# Substitutions in a minibinder against an archaeal nucleotidyltransferase domain

The target, a nucleotidyltransferase domain-containing protein from an archaeon: MSEKIKEVILDTARKYNVEVEKIILFGSRAKGDHKKGSDWDIMVVTKNEIRNEDEDKFWMEIDKKLVELGIIPELIVVPKEIFEKHKRPAYVFYYAEKEGTVLYQD

The starting binder, 90 residues long: QSLEELFKKAESLTEPALIEFVYVVGGEIDEEKIKELAKEFRGHQTAKRILIKYLDKAYDAEDNGELTEEKRKELLKELLEKIKEAIKNR

This is the structural model for those sequences.
């Protein structure tokens, strides 16, 4: 499943001309304590900020394709600048990086 | 319970950000309420980005010594207004 998630995101990124820095699986699926039917918590870190309308379209296509794979995605797309600025203890970005599984790193 | 323990229990990406925002603005953390709110963010990338933006504003104000009670109420009010708009407009 993790390779399919990565493939969907990277293929969509090529279509929308989005440069992906990192893909992180986190939450219960990454920790191995998930319930059957639990969401897949996925963070896509882009190299550069994307216009809001373009970011929404990019997000929506990934979300739709992941649902077609038979998973329930909890997806967020954030630029690297925001991801790195807010890595304090207790910030979601710090926690995702500390306990997540990196599916892709450029 | 520490914030780290609450984050370990989180079942969605939005729960830690919500917990953190409520913590910073001096609210009471209600785990069930947080889970209910997190479900409303599902499918709304713009709403999630707004939450992160307001968390950043709250911490910047705190770091600068500008996070007064009046500022906390202002940030919460603005967040709720912008999230309602974002979810409604999809």
């Amino acid at each position: 499943m993790s390779e399919k998630i990565k493939e969907v995101i990277l293929d969509t990124a090529r279509k929308y001309n989005v440069e992906v820095e990192k893909i992180i699986l986190f939450g219960s699926r990454a920790k191995g304590d998930h319930k059957k039917g639990s969401d897949w918590d996925i963070m896509v870190v882009t190299k550069n900020e994307i216009r809001n309308e373009d970011e929404d379209k990019f997000w929506m296509e990934i979300d739709k394709k992941l649902v077609e794979l038979g998973i329930i995605p909890e997806l967020i797309v954030v630029p690297k600048e925001i991801f790195e600025k807010h890595k304090r203890p207790a910030y979601v970005f710090y926690y995702a990086e500390k306990e997540g599984t990196v599916l892709y790193q450029d | 319970q520490s914030l780290e323990e609450l984050f370990k229990k989180a079942e969605s990406l939005t729960e830690p950000a919500l917990i953190e925002f409520v913590y910073v603005v001096g609210g009471e953390i209600d785990e069930e309420k947080i889970k209910e709110l997190a479900k409303e963010f599902r499918g709304h990338q713009t709403a999630k980005r707004i939450l992160i933006k307001y968390l950043d504003k709250a911490y910047d104000a705190e770091d600068n010594g500008e996070l007064t009670e009046e500022k906390r109420k202002e940030l919460l009010k603005e967040l709720l207004e912008k999230i309602k708009e974002a979810i409604k407009n999809r």

The target site has hydrophobic strand residues (Phe26, Met43, Ile76), an aromatic stretch (Tyr91, Phe93, Tyr95) and acidic residues (Glu55, Asp56, Glu74). The binder meets it mainly with helices 2 and 4.

All structures and outcomes here are computed, and none is measured. Each design makes substitutions in the incumbent, the best binder so far, and is compared with it.

## Glutamate 20 to leucine, aspartate 63 to asparagine

Predicted binding after these substitutions is much weaker. In the incumbent, binder Glu20 hydrogen-bonds to the backbone of target Tyr91, and binder Asp63 forms a salt bridge with target Arg88. Neither replacement can fully reproduce this chemistry, but the model cannot place the variant reliably, so the cause is uncertain.

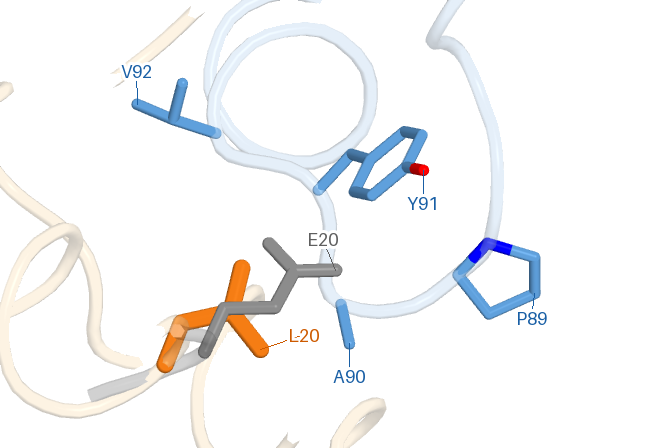
Glutamate 20 to leucine, overlaid on the earlier pose near target Ala90 and Tyr91, with the old side chain gray, the new orange and target residues blue. Throughout, dashed lines are the polar contacts of just the one model drawn; the discussion ignores those that don't recur across predictions.

## Lysine 53 to tyrosine, tyrosine 59 to tryptophan

The predicted outcome is a gain, and this design becomes the incumbent. Binder Trp59 keeps tyrosine's packing against target Arg88 and Tyr91 and also reaches His86. Position 53 makes no lasting contact either way, so the larger ring is the likelier contributor.

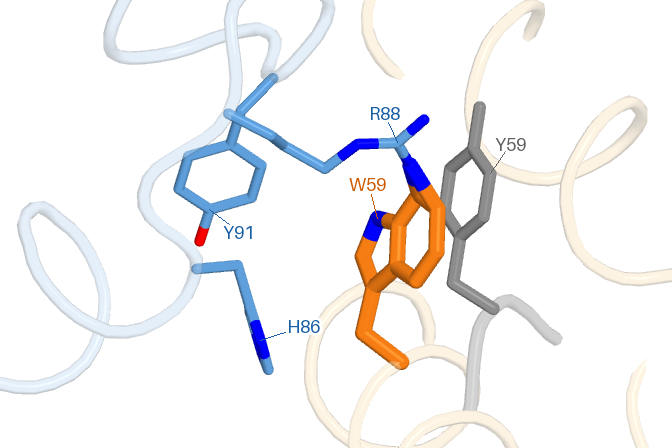
Tyrosine 59 to tryptophan, with target His86, Arg88 and Tyr91.

## Alanine 17 to isoleucine, aspartate 60 to asparagine

The computed binding verdict is an improvement, and both substitutions carry forward. Binder Ala17 only grazes target Val92, whereas isoleucine packs against Val92 and Ile76, plausibly filling a hydrophobic gap. Binder Asn60 replaces a salt bridge to target Lys85 with a hydrogen bond.

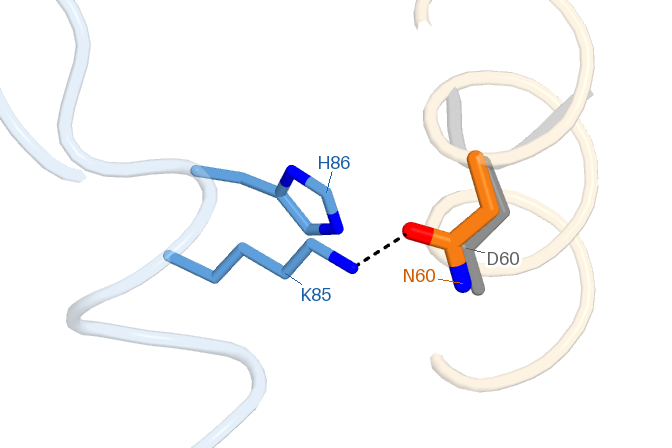
Aspartate 60 to asparagine, with target Lys85 and His86.

## Glutamate 4 to tyrosine, leucine 13 to phenylalanine

Predicted affinity roughly holds, and the incumbent stays. Binder Tyr4 packs against target Tyr95 and Glu99, and binder Phe13 extends leucine's reach to target Ile24, Ile42 and Ala96. However, binder Ile17 loses target Ile76, which may offset the added packing.

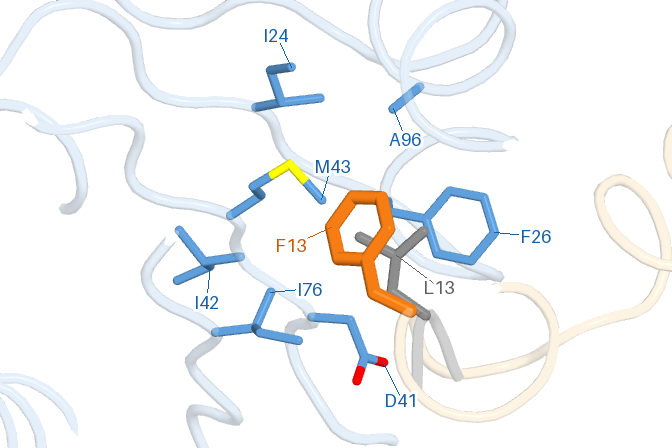
Leucine 13 to phenylalanine, with target Ile24, Phe26, Met43 and Ile76.

## Alanine 10 to tyrosine, aspartate 56 to glutamine, tryptophan 59 to tyrosine

Grafting these onto the incumbent greatly loosens its predicted grip. Binder Asp56 and Trp59 both contact target His86 beforehand, while binder Ala10 has no steady partner. Disturbing the His86 contacts may matter, but no trustworthy pose emerges to check.

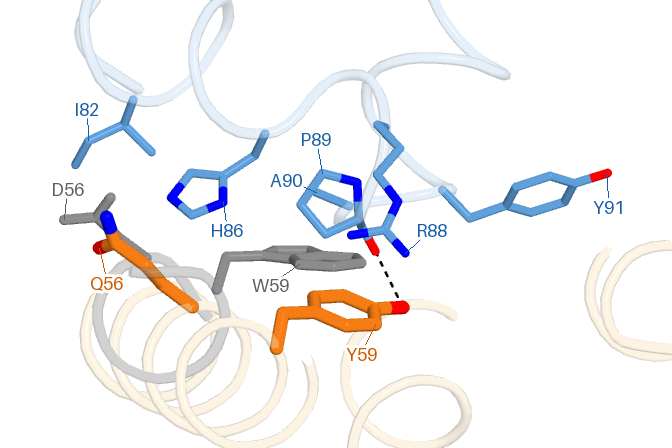
Tryptophan 59 to tyrosine and aspartate 56 to glutamine, with target Ile82, His86 and Tyr91.

## Lysine 8 to methionine, leucine 13 to proline, arginine 42 to isoleucine

The model expects binding to fall sharply. Binder Pro13 loses packing on target Met43 and a backbone hydrogen bond to Asp41; proline has no amide hydrogen to donate. Binder Ile42 gives up the salt bridge to target Asp39. A new backbone bond from binder Met8 to target Lys31 apparently cannot compensate.

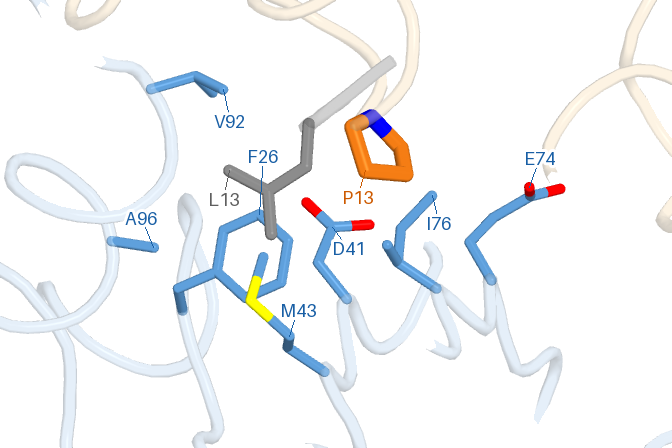
Leucine 13 to proline, with target Phe26, Asp41, Met43 and Ile76.

## Glutamate 20 to lysine, arginine 49 to tyrosine

Modelled binding is far weaker, and the pose is unreliable. In the incumbent, binder Arg49 forms salt bridges with target Glu55 and Asp56, which neutral tyrosine cannot. Lysine reverses the charge at binder position 20, where glutamate bonds to target Val92's backbone. Either change could be responsible.

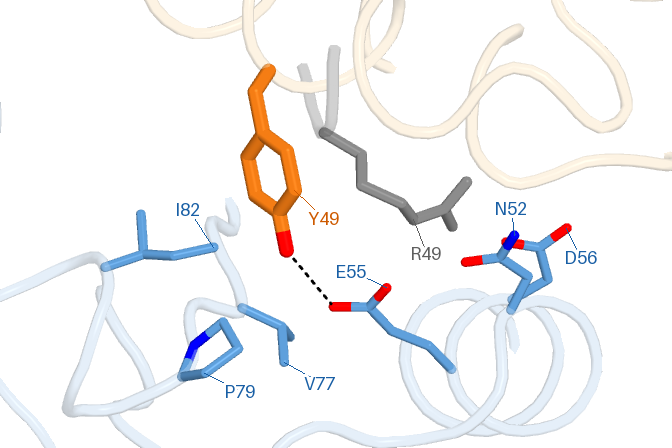
Arginine 49 to tyrosine, with target Asn52, Glu55 and Asp56.

## Glycine 43 to histidine, isoleucine 52 to phenylalanine, aspartate 56 to serine

The predicted outcome is a large loss, with no dependable structure. Binder Gly43 normally makes a backbone bond to target Glu74, and binder Ile52 rests against target Ile76, Val78 and Ile82. Bulkier residues may crowd these spots, while serine at 56 may fall short of target His86.

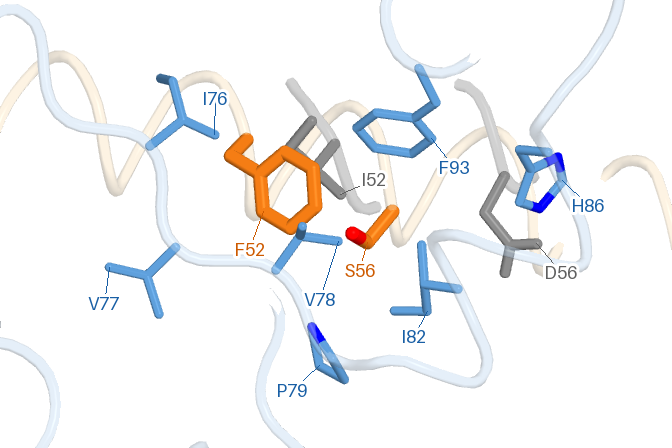
Isoleucine 52 to phenylalanine and aspartate 56 to serine, with target Ile76, Val78, Ile82 and His86.

## Lysine 9 to glutamate, glutamine 45 to arginine, lysine 48 to valine

The computed verdict is much worse, and the binder's placement is uncertain. In the incumbent, binder Gln45 and Lys48 hydrogen-bond to target Leu75's backbone, and Lys48 pairs with target Glu74. Valine's side chain can do neither, and arginine may be too long. Binder Lys9 has no regular contact to lose.

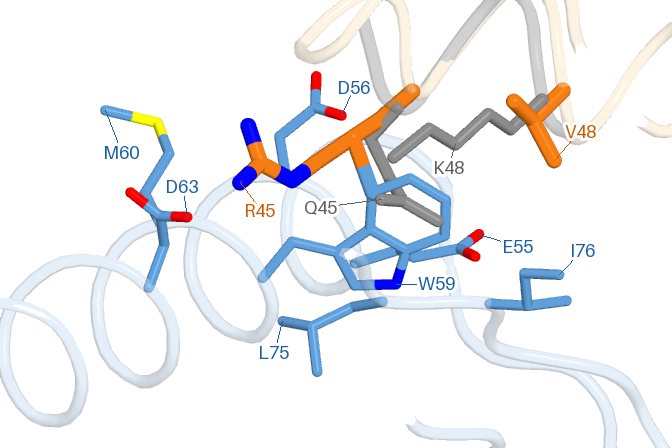
Glutamine 45 to arginine and lysine 48 to valine, with target Glu55, Trp59 and Leu75.

## Threonine 14 to methionine, lysine 48 to tyrosine

Predicted affinity decreases steeply. Binder Tyr48 hydrogen-bonds to target Glu74 and packs on Ile76, but loses the salt bridge and the bond to Leu75, suggesting that lysine's charged tip matters. Binder Met14 loses threonine's faint touch on target Ile76.

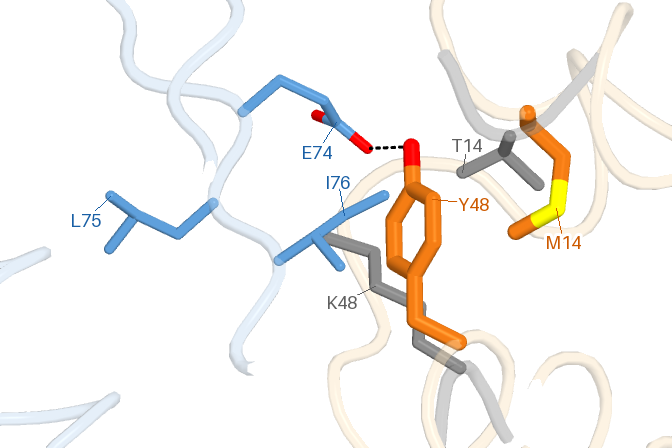
Lysine 48 to tyrosine and threonine 14 to methionine, with target Glu74, Leu75 and Ile76.

## Valine 22 to tyrosine, histidine 44 to asparagine, leucine 79 to phenylalanine

Grafting these on improves the predicted grip, giving a new incumbent. None of these positions steadily touches the target, so their contacts cannot explain the gain. The effect may be indirect: binder Trp59 now reaches target Val92 and Phe93, and binder Glu4 pairs with target Lys98, although some other contacts lapse.

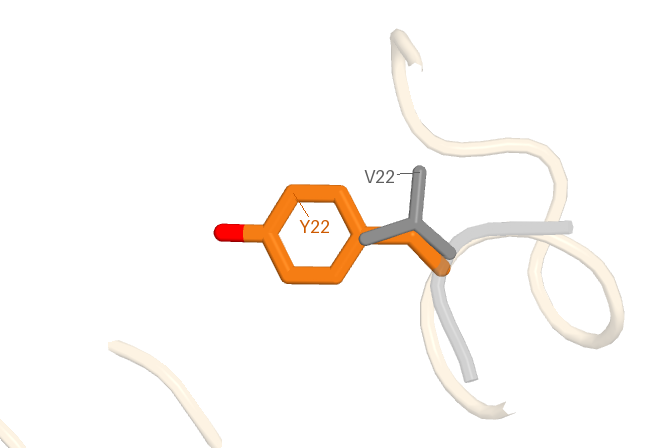
Valine 22 to tyrosine, with no target residue near enough to draw.

## Glutamate 4 to arginine, phenylalanine 7 to leucine, tryptophan 59 to valine

The model expects binding to fall a long way. Binder Arg4 switches salt-bridge partners from target Lys98 to Glu99, and binder Leu7 keeps target Val92 and Tyr95. The likeliest cost is binder Val59, which retains target His86 but loses Tyr91, Val92 and Phe93.

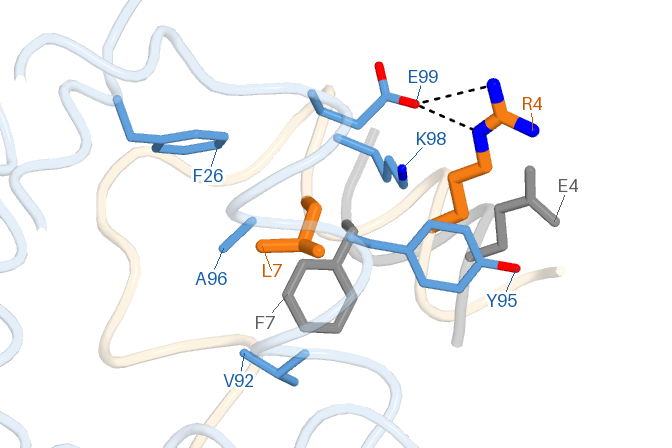
Phenylalanine 7 to leucine and glutamate 4 to arginine, with target Val92, Tyr95, Lys98 and Glu99.

## Leucine 13 to valine, glycine 43 to tyrosine

Predicted binding is weaker. The shorter binder Val13 loses target Met43, though it gains a backbone bond to Asp41. Binder Tyr43 exchanges glycine's backbone bond to target Glu74 for contacts with Asp39 and Ile72, seemingly an unfavorable trade overall.

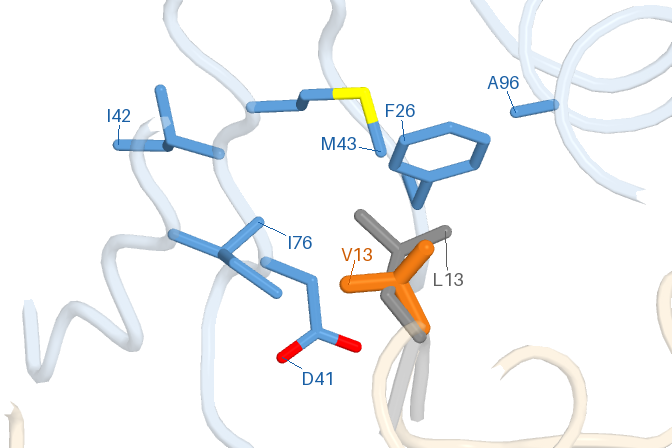
Leucine 13 to valine, with target Phe26, Asp41, Met43 and Ile76.

## Isoleucine 17 to threonine, glutamine 45 to glutamate

The modelled outcome is a heavy loss. Smaller, polar binder Thr17 leaves target Ile76 and only brushes Val92. Binder Glu45 loses the hydrogen bonds to target Glu55 and Leu75, probably because it lacks glutamine's donor group and brings negative charge to an acidic surface.

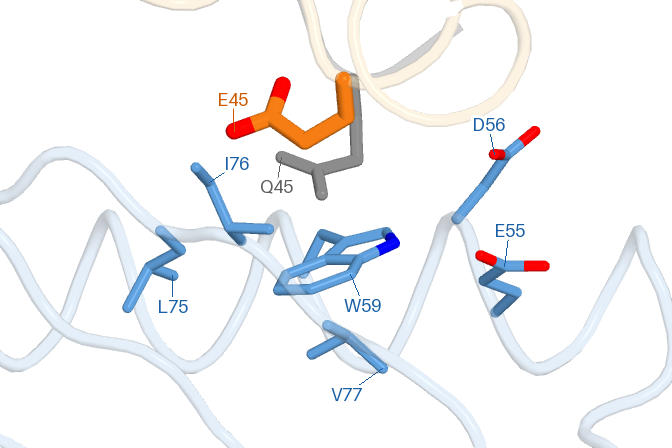
Glutamine 45 to glutamate, with target Glu55, Asp56, Trp59 and Leu75.

## Leucine 13 to alanine, lysine 48 to tryptophan, tryptophan 59 to glutamate

The predicted verdict is far worse, and the binder shifts position. Binder Ala13 keeps only target Phe26, binder Trp48 replaces polar bonds with packing on target Glu74 and Ile76, and binder Glu59 leaves the aromatic patch. Several anchors weaken together, so none can be singled out.

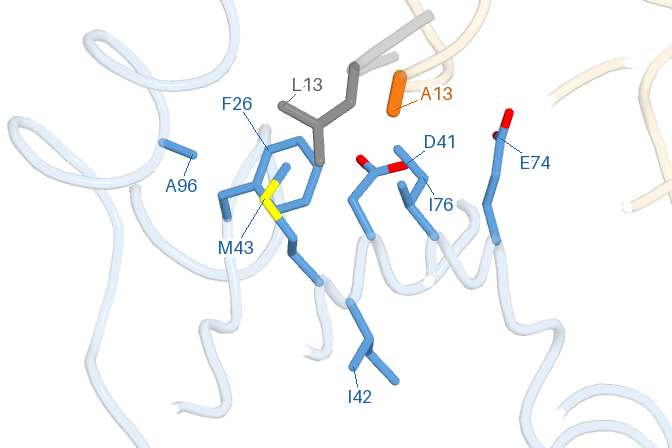
Leucine 13 to alanine, with target Phe26, Met43 and Ile76.

## Phenylalanine 7 to leucine, isoleucine 17 to phenylalanine

Computed affinity decreases greatly. Binder Leu7 trades target Val92 for Phe26, while binder Phe17 keeps isoleucine's partners and adds target Phe93. The contacts do not explain so large a drop.

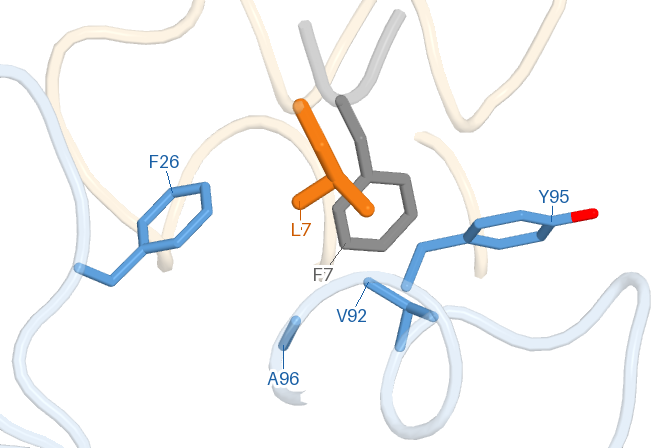
Phenylalanine 7 to leucine, with target Phe26, Val92 and Tyr95.

## Glutamate 20 to serine, arginine 49 to phenylalanine

This pair loosens the predicted grip severely. Binder Phe49 packs on target Val77 but abandons Asn52, Glu55 and Asp56, plausibly leaving the acidic patch without a counter-charge. Binder Ser20 scarcely reaches target Val92, which glutamate packs against.

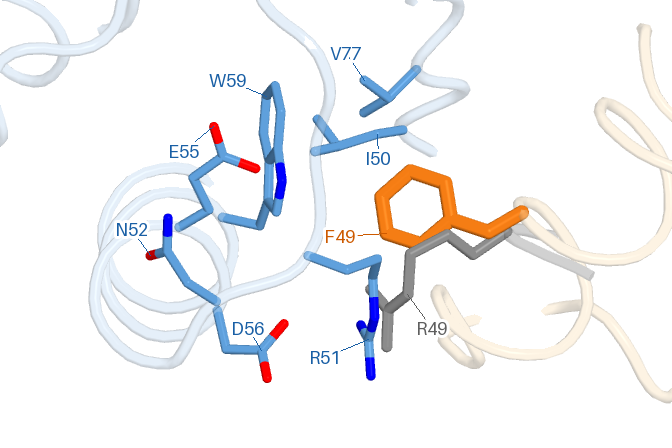
Arginine 49 to phenylalanine, with target Asn52, Glu55, Asp56 and Val77.

## Glutamate 4 to methionine, glutamine 45 to leucine

The model expects binding to fall. Binder Met4 keeps target Tyr95 but loses the Lys98 salt bridge. Binder Leu45 packs against target Glu55, Asp56 and Trp59 without glutamine's hydrogen bonds, suggesting that shape alone is insufficient here.

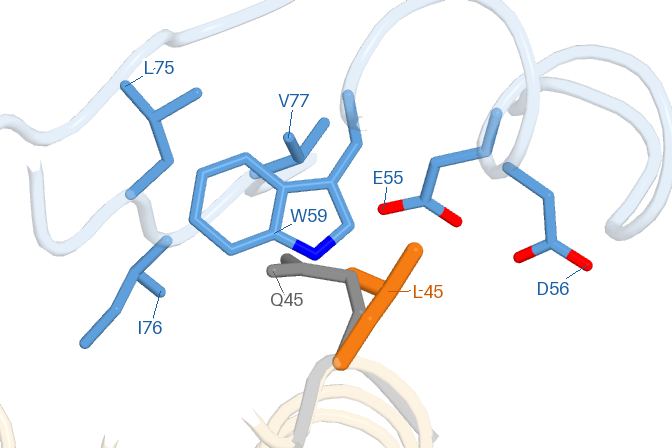
Glutamine 45 to leucine, with target Glu55, Asp56, Trp59 and Leu75.

## Glutamate 4 to isoleucine, arginine 49 to leucine

Predicted binding is much weaker. Binder Ile4 loses target Lys98, and binder Leu49 only skims target Glu55 and Val77. Tyrosine, phenylalanine and leucine at 49 all accompany large losses, which points to a need for arginine's charge and hydrogen bonding.

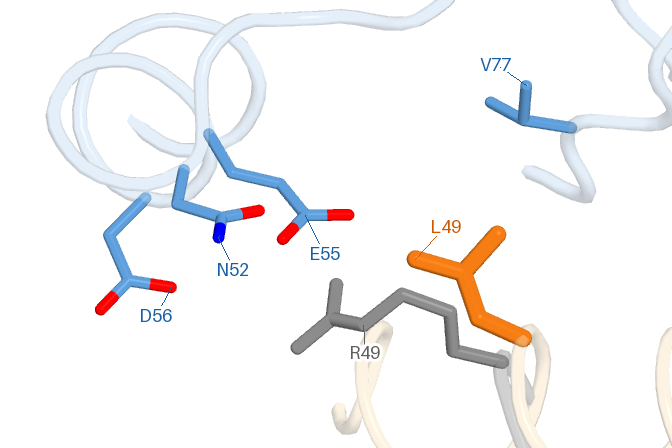
Arginine 49 to leucine, with target Asn52, Glu55, Asp56 and Val77.

## The final design and what the target wants

The best design carries Ile17, Tyr22, Asn44, Tyr53, Trp59, Asn60 and Phe79. It is predicted to bind far better than the start, with a confidently modelled interface.

Its sequence: QSLEELFKKAESLTEPILIEFYYVVGGEIDEEKIKELAKEFRGNQTAKRILIYYLDKAWNAEDNGELTEEKRKELLKEFLEKIKEAIKNR

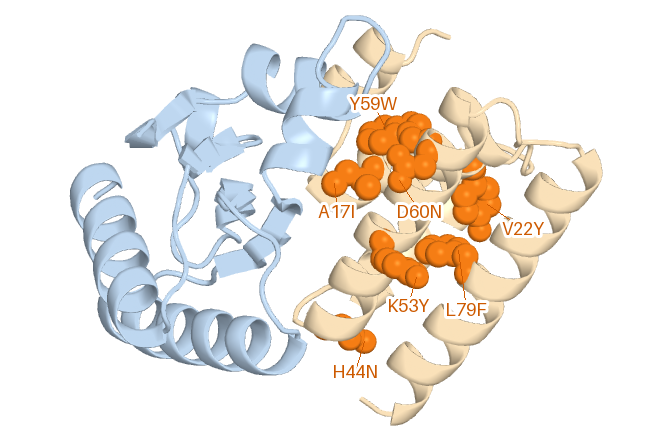
The final complex, with the target pale blue, the binder pale orange and side chains that differ from the start as orange spheres.

Because substitutions always come in groups, each positional preference is an inference. The predictions favor hydrophobic binder residues of suitable size: Leu13 on target Phe26, Met43 and Ile76; Ile17 between target Ile76 and Val92; Ile52 on target Val78 and Ile82; Phe7 on target Val92 and Tyr95; and Trp59 across target His86, Tyr91 and Phe93.

Along the acidic edge, they favor positive charges and hydrogen-bond donors: binder Arg49 for target Glu55 and Asp56, binder Lys48 for target Glu74 and Leu75's backbone, and binder Gln45 for target Glu55 and the same backbone.

The predictions argue against making these polar anchors hydrophobic, putting acid at binder position 45, shrinking positions 13, 17 or 59, and replacing binder Glu20 or Gly43. Extra packing alone does not guarantee a predicted gain.